Client: The target is a plasmid stabilization system protein from Eubacterium: MKSYEVIVTDAARKDIERIWRYITTELFEPDAAKTFKKRLMSEILKLGQMPARHSIYRKEPWAARGIRFFKTGHFLTFFIILESEQQVYVLRTVYEKRNLEDIWN

The starting nanobody is: QVQLVESGGGLVQAGGSLTLSCVASGRTSSVKTYGWFRQAPGKEREFVAAIRWSDGSTNYADSVKGRFTISRDDAKNTVYLQMNSLKPEETAVYYCAAGGDNHLTRVSLVYEYWGQGTQVTVSS

Co-folded model of the target and the binder:
């Protein structure tokens, strides 16, 4: 049974904070923001078990790099699995319609 | 915000040595980790080494352990890569990378800032 260390990068943490602030201060939905954050953090913690259950992102070059994702509401969370280190790096959480080329080169 | 400029690349014979430098400027106080990556023609960019600025902890790719040393000079905002016993297959463009994440990771997407690269050519 493989257990993975889940590592949330600074970029992902900042993304999550930005989304939380957006929902609370721009949409005026503090209960929705709390629900979103609770659900997202639960999904991130679950990456410690069987992280490969989530699909590889279908666009190149990210597919070839093994970038995987899951959806929470209207947001996608991108992560990568380092099998030899038994680590999962949570890279970014972004709006589902955002162009990844604007985030990564 | 953060600019990285590599130097020190060049032509060297197999078995030889070379030191690369990476000078950081701009908002370097937000940077926690520096790394070196390399990319040979037709190959993917690969991790070489990383250093944590705060405590000097290091991580190396297995292929370079014992031959390469990453180090830093806090006063100059400079990161070095000392490369000894160079092999022809280490011919590549070497890139300096930096990021605000504290992990010494080989995942290139974690590093936010990148230099333009410096060519290292190892002749047999």
């Amino acid at each position: 049974m493989k257990s993975y260390e889940v590592i949330v990068t600074d970029a992902a943490r900042k993304d999550i904070e930005r989304i939380w602030r957006y929902i609370t201060t721009e949409l005026f939905e503090p209960d929705a923001a709390k629900t979103f954050k609770k659900r997202l953090m639960s999904e991130i913690l679950k990456l410690g078990q069987m992280p490969a259950r989530h699909s590889i992102y279908r666009k190149e070059p990210w597919a070839a790099r093994g970038i995987r994702f899951f959806k929470t509401g209207h947001f996608l969370t991108f992560f990568i699995i380092l099998e030899s280190e038994q680590q999962v790096y949570v890279l970014r959480t972004v709006y589902e319609k955002r162009n990844l080329e604007d985030i990564w080169n | 915000q953060v600019q990285l400029v590599e130097s020190g690349g060049g032509l060297v014979q197999a078995g030889g040595s070379l030191t690369l430098s990476c000078v950081a400027s701009g908002r370097t106080s937000s940077v926690k980790t520096y790394g070196w990556f390399r990319q040979a023609p037709g190959k993917e960019r690969e991790f070489v080494a990383a250093i944590r600025w705060s405590d000097g902890s290091t991580n190396y790719a297995d292929s370079v352990k014992g031959r390469f040393t990453i180090s830093r000079d806090d006063a100059k905002n400079t990161v070095y890569l000392q490369m000894n016993s160079l092999k022809p297959e280490e011919t590549a463009v070497y890139y300096c990378a930096a990021g605000g994440d504290n992990h010494l990771t080989r995942v290139s997407l974690v590093y936010e800032y990148w230099g333009q690269g410096t060519q290292v050519t190892v002749s047999s």

Where do they meet?

Consultant: Every structure and effect here comes from computed predictions of the interface, not from measurement. Numbering is sequential along each chain, with no antibody scheme.

The binder's CDR3 loop lies across largely hydrophobic target strands. Binder H103 rests on target I7 and Y89, T105 on Y89, V107 on I80 and L82, L109 on I67, L91 and W104, and V110 on T9 and Y89. Binder D101 touches target T9 and hydrogen-bonds to the backbone of D10, while binder R106 forms a salt bridge with target E85.

Client: In the first round, is V31→T an improvement or a regression for binding?

Consultant: A predicted regression. Binder V31, in CDR1, has no stable contact with the target, yet with the similarly sized, more polar threonine the nanobody cannot be placed reliably. The contacts don't explain this.

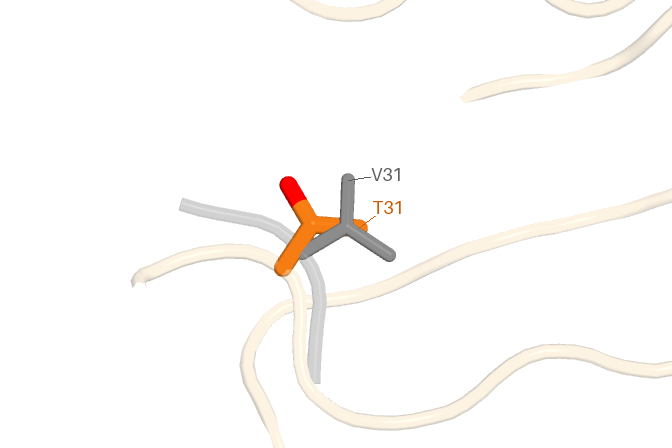
V31→T has no target residue near enough to draw; close-ups show the old side chain in gray, the new in orange and target residues in blue. Each close-up shows one of several predicted models, with close polar atoms joined by dashes; a bond that most other predictions lack is treated as absent in the text.

Client: Does R106→Y improve affinity?

Consultant: No, predicted affinity is about steady. In CDR3, tyrosine gives up the salt bridge to target E85, but hydrogen-bonds to that residue and lies against both it and L82. Binder T105 also loses its contact with target Y89. The gains and losses may cancel, and the starting design remains the current lead.

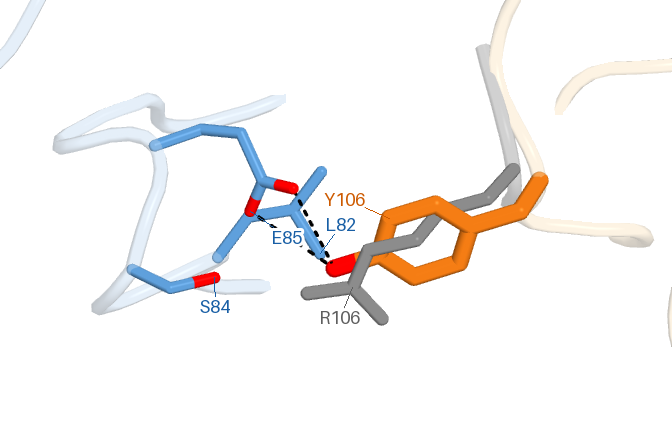
R106→Y is shown with target L82, S84 and E85.

Client: What happens when the binder carries H103→Y and L109→F?

Consultant: Predicted binding deteriorates. Both CDR3 swaps enlarge a contacting side chain, one against target I7 and Y89, the other against I67, L91 and W104, and no dependable arrangement emerges. Crowding is plausible, but this round cannot assign it to either swap.

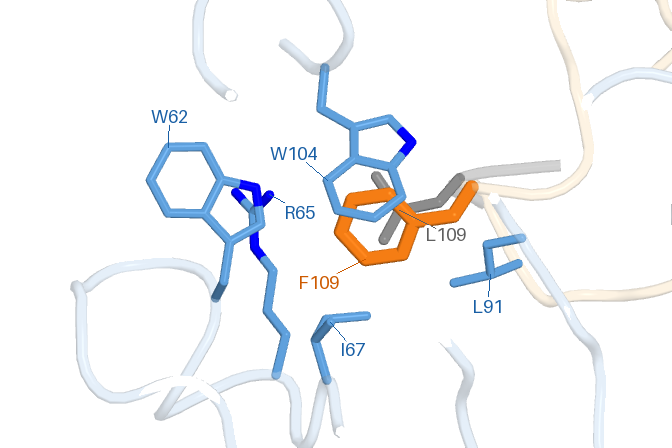
L109→F is shown with target W62, R65, I67, L91 and W104.

Client: Is V31→T with N102→D a step up or down?

Consultant: A step down, as modelled. Neither binder V31 nor N102, in CDR3, holds a lasting target contact, and the variant's placement is uncertain. Aspartate adds negative charge, but V31→T already fares worse alone, so the charge's effect is unknown.

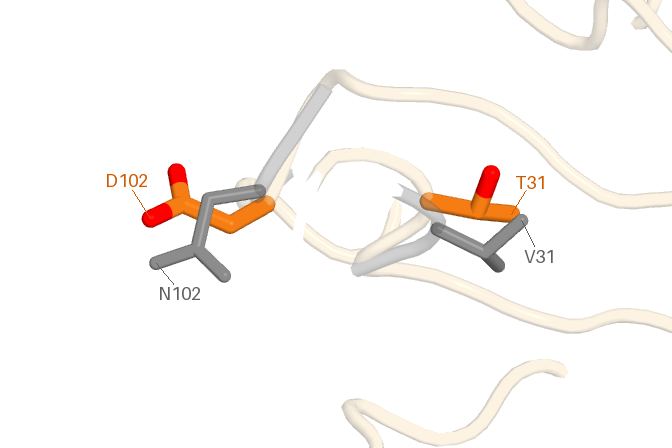
V31→T and N102→D are laid onto the earlier design's pose, with no target residue near enough to draw.

Client: Can you tell me whether L109→A improves affinity?

Consultant: It doesn't; computed affinity stays about level. Alanine keeps contact with target L91 but no longer reaches I67 or W104. This suggests that leucine's extra reach contributes less than its contacts imply. The current lead keeps leucine.

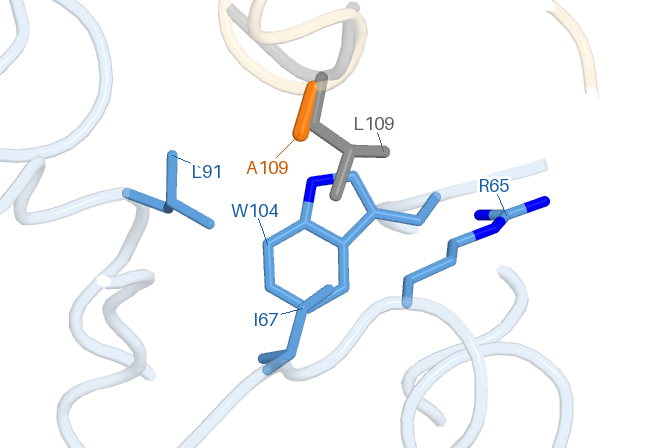
L109→A is shown with target R65, I67, L91 and W104.

Client: What does V110→I do to binding?

Consultant: Binding is expected to weaken. Binder V110 sits against target T9 and Y89, and with isoleucine the complex has no trustworthy geometry. The swap adds just one carbon, so there may be little spare room here.

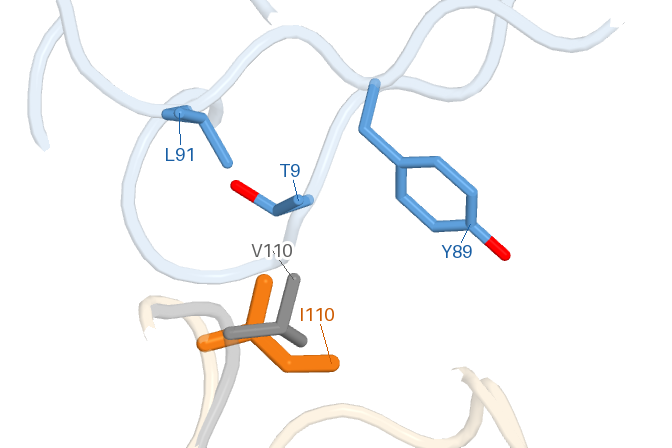
V110→I is shown with target T9, Y89 and L91.

Client: Is L109→H together with V110→I an improvement or a regression?

Consultant: A regression in the prediction. Histidine brings a polar ring to where leucine meets target I67, L91 and W104, and the new contacts are too uncertain to describe. Since V110→I is unfavorable alone, histidine's share is unclear.

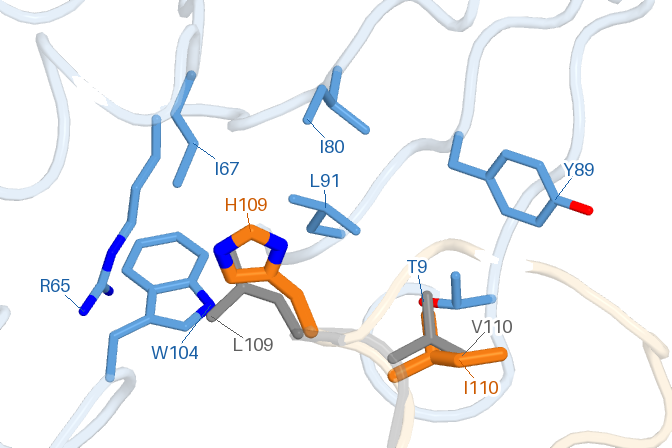
L109→H and V110→I are shown with target residues including T9, I67, Y89, L91 and W104.

Client: Does L109→V raise affinity?

Consultant: No, predicted affinity drops. Leucine's fit against target I67, L91 and W104 gives way to an uncertain placement. Lost bulk is an unlikely cause, since alanine is tolerated. Valine branches right beside the backbone, which may suit this part of the loop poorly.

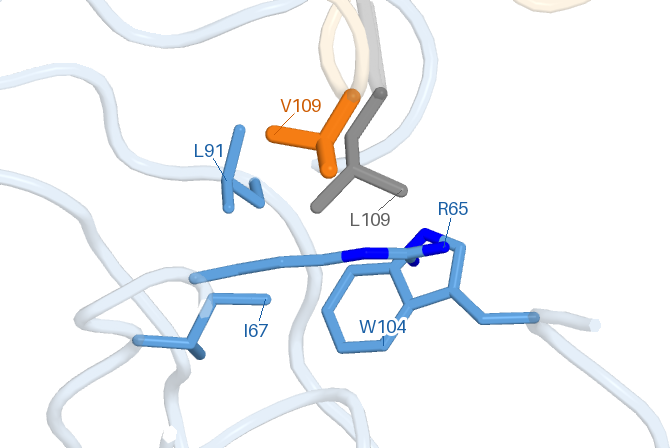
L109→V is shown with target R65, I67, L91 and W104.

Client: What happens with E112→Q?

Consultant: Predicted binding improves, and this becomes the current lead. Neither side chain at this CDR3 position touches the target consistently, so contacts offer no explanation. One inference is that removing a negative charge eases repulsion from nearby target D10.

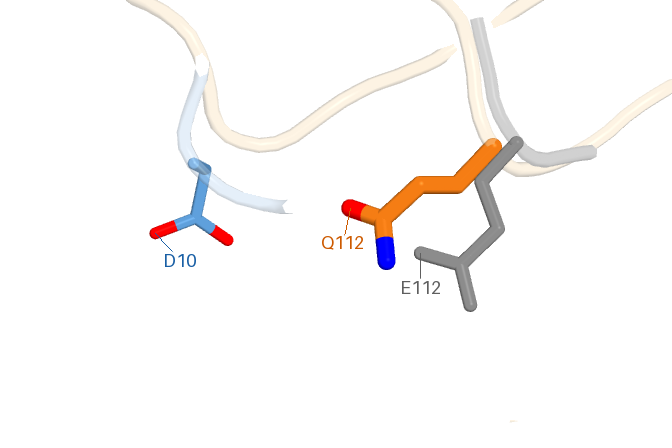
E112→Q is shown with target D10.

Client: Against that lead, is V110→Y a gain or a loss?

Consultant: A large predicted loss. Binder V110 rests on target T9 in the current lead, whereas the tyrosine variant finds no convincing position. With isoleucine worse and the bulkier tyrosine far worse, a tight space seems likely.

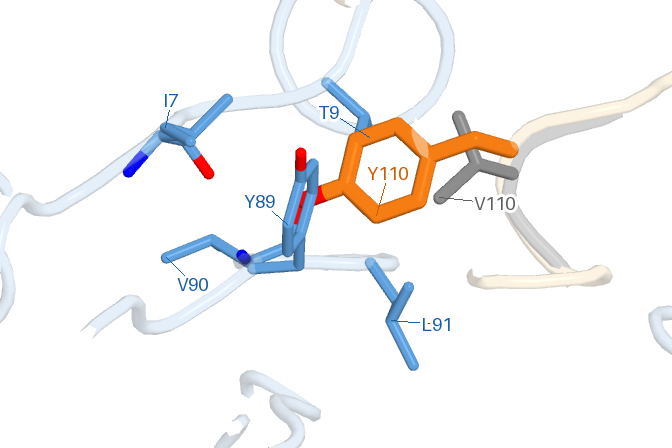
V110→Y is laid onto the earlier design's pose, with target I7, T9, Y89, V90 and L91.

Client: Does T105→S improve affinity?

Consultant: No, modelled affinity falls. In the current lead, binder T105 both presses against target Y89 and hydrogen-bonds to it; with serine, the arrangement is unresolved. Serine keeps the hydroxyl but lacks the methyl group, which may supply packing or hold that hydroxyl in position.

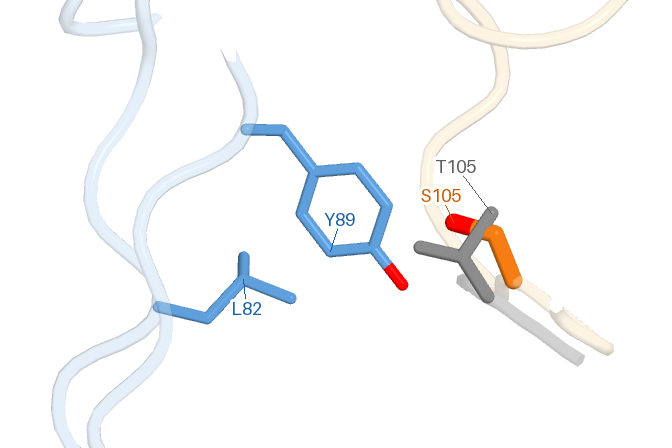
T105→S is shown with target L82 and Y89.

Client: How does binding respond to G100→T?

Consultant: It is predicted to improve greatly. This CDR3 glycine only grazes target D10, while threonine hydrogen-bonds to it. A hydroxyl is a good partner for aspartate, and replacing glycine may also steady the loop. The gain comes even though binder T105 loses its hydrogen bond to target Y89. The swap joins E112→Q in the current lead.

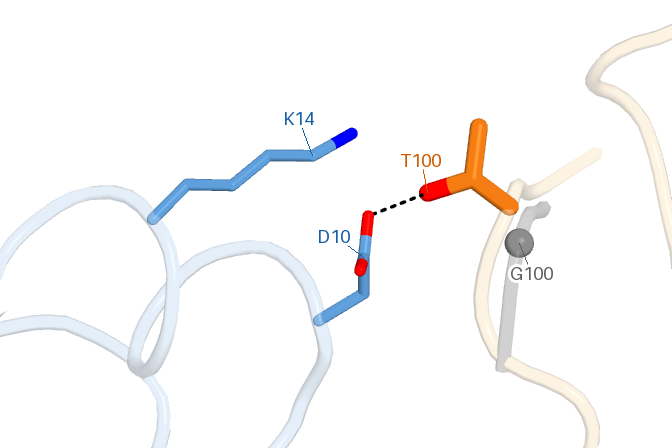
G100→T is shown with target D10 and K14.

Client: Is T105→D an improvement or a regression?

Consultant: A severe predicted regression. Binder T105 still leans on target Y89, but the aspartate variant cannot be positioned with confidence. A charge is probably costly to bury beside that ring and target L82. Like serine, aspartate also lacks threonine's methyl.

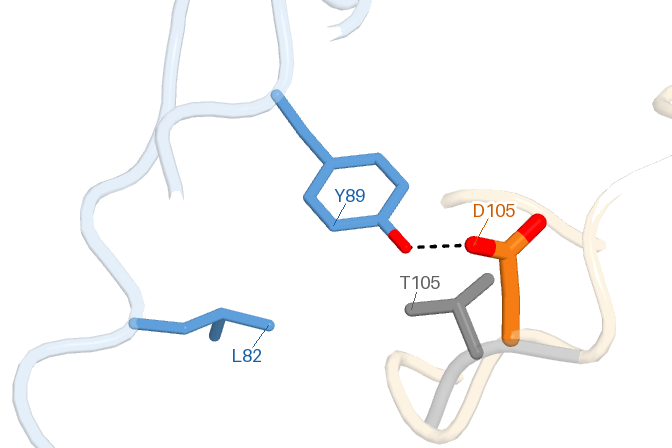
T105→D is shown with target L82 and Y89.

Client: Does L109→F as a single swap increase affinity?

Consultant: No, computed affinity declines. Phenylalanine retains the contacts with target I67, L91 and W104 and adds W62 and R65. Touching more residues need not mean a better fit, and the rigid ring may sit less comfortably than leucine.

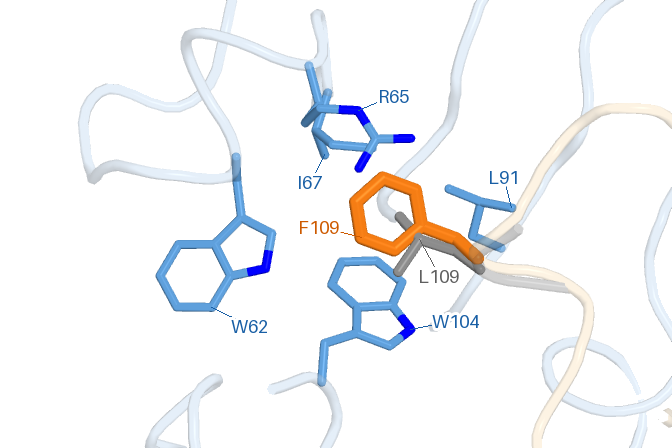
L109→F is shown with target W62, R65, I67, L91 and W104.

Client: What happens when the binder carries V31→T and G99→S?

Consultant: Binding is expected to improve, and both swaps enter the current lead. Neither position has a persistent target contact before or after. Serine might shape CDR3 next to binder T100, but it is never tried alone. V31→T is unfavorable in the starting design yet could act differently here, so the credit belongs to the pair.

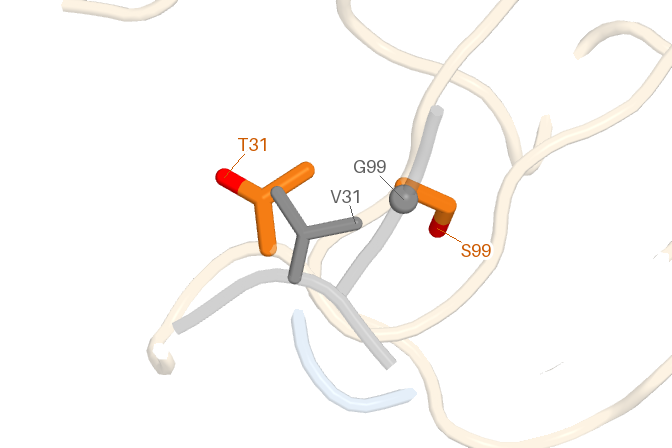
V31→T and G99→S are shown, with no target residue near enough to draw.

Client: Is L109→N better or worse than the current lead?

Consultant: Worse, by prediction. Asparagine still meets target L91 and W104 but loses I67, and binder framework residue R45 now lies close to target R65, another positive charge. Both that repulsion and a polar amide on a hydrophobic patch could contribute.

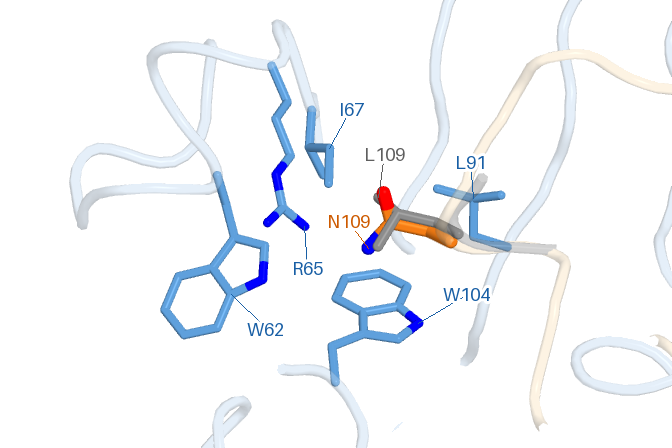
L109→N is shown with target W62, R65, I67, L91 and W104.

Client: Which design is best overall?

Consultant: The one carrying V31→T, G99→S, G100→T and E112→Q. Its predicted binding is far better than the starting design's, and its interface is modelled with confidence, including the hydrogen bond from binder T105 to target Y89. Its sequence is: QVQLVESGGGLVQAGGSLTLSCVASGRTSSTKTYGWFRQAPGKEREFVAAIRWSDGSTNYADSVKGRFTISRDDAKNTVYLQMNSLKPEETAVYYCAASTDNHLTRVSLVYQYWGQGTQVTVSS

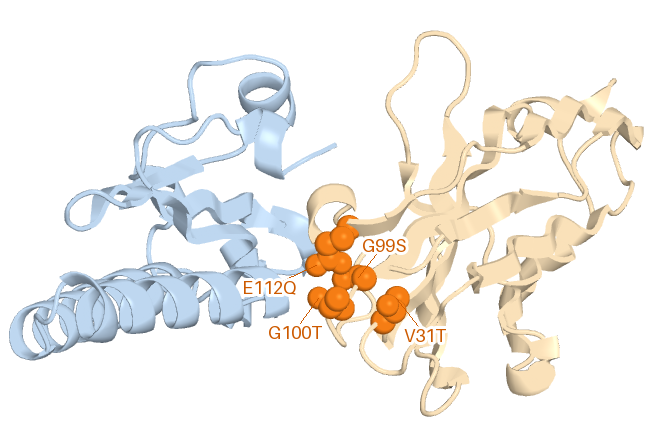
The whole final complex shows the target in pale blue, the binder in pale orange and side chains that differ from the start as orange spheres.

Client: So what does this target want from a binder?

Consultant: The predictions favor a CDR3 that covers the hydrophobic strands and makes polar contacts beside them. Around target D10, they favor hydrogen bonds from binder T100 and D101, with neutral glutamine over glutamate at 112. Binder T31 and S99 help as a pair, apparently indirectly.

On the strands, they favor threonine at binder 105 against target Y89 and compact valine at 110 against T9. Binder H103 and V107 supply further packing, though no single swap tests them or D101. Binder 109 accepts leucine or alanine beside target L91, and 106 accepts arginine or tyrosine as a partner for target E85.

They disfavor larger side chains at binder 110, serine or especially aspartate at 105, and valine, phenylalanine or asparagine at 109. The predicted gains come from leaving the established packing intact and adjusting positions that start with little or no target contact.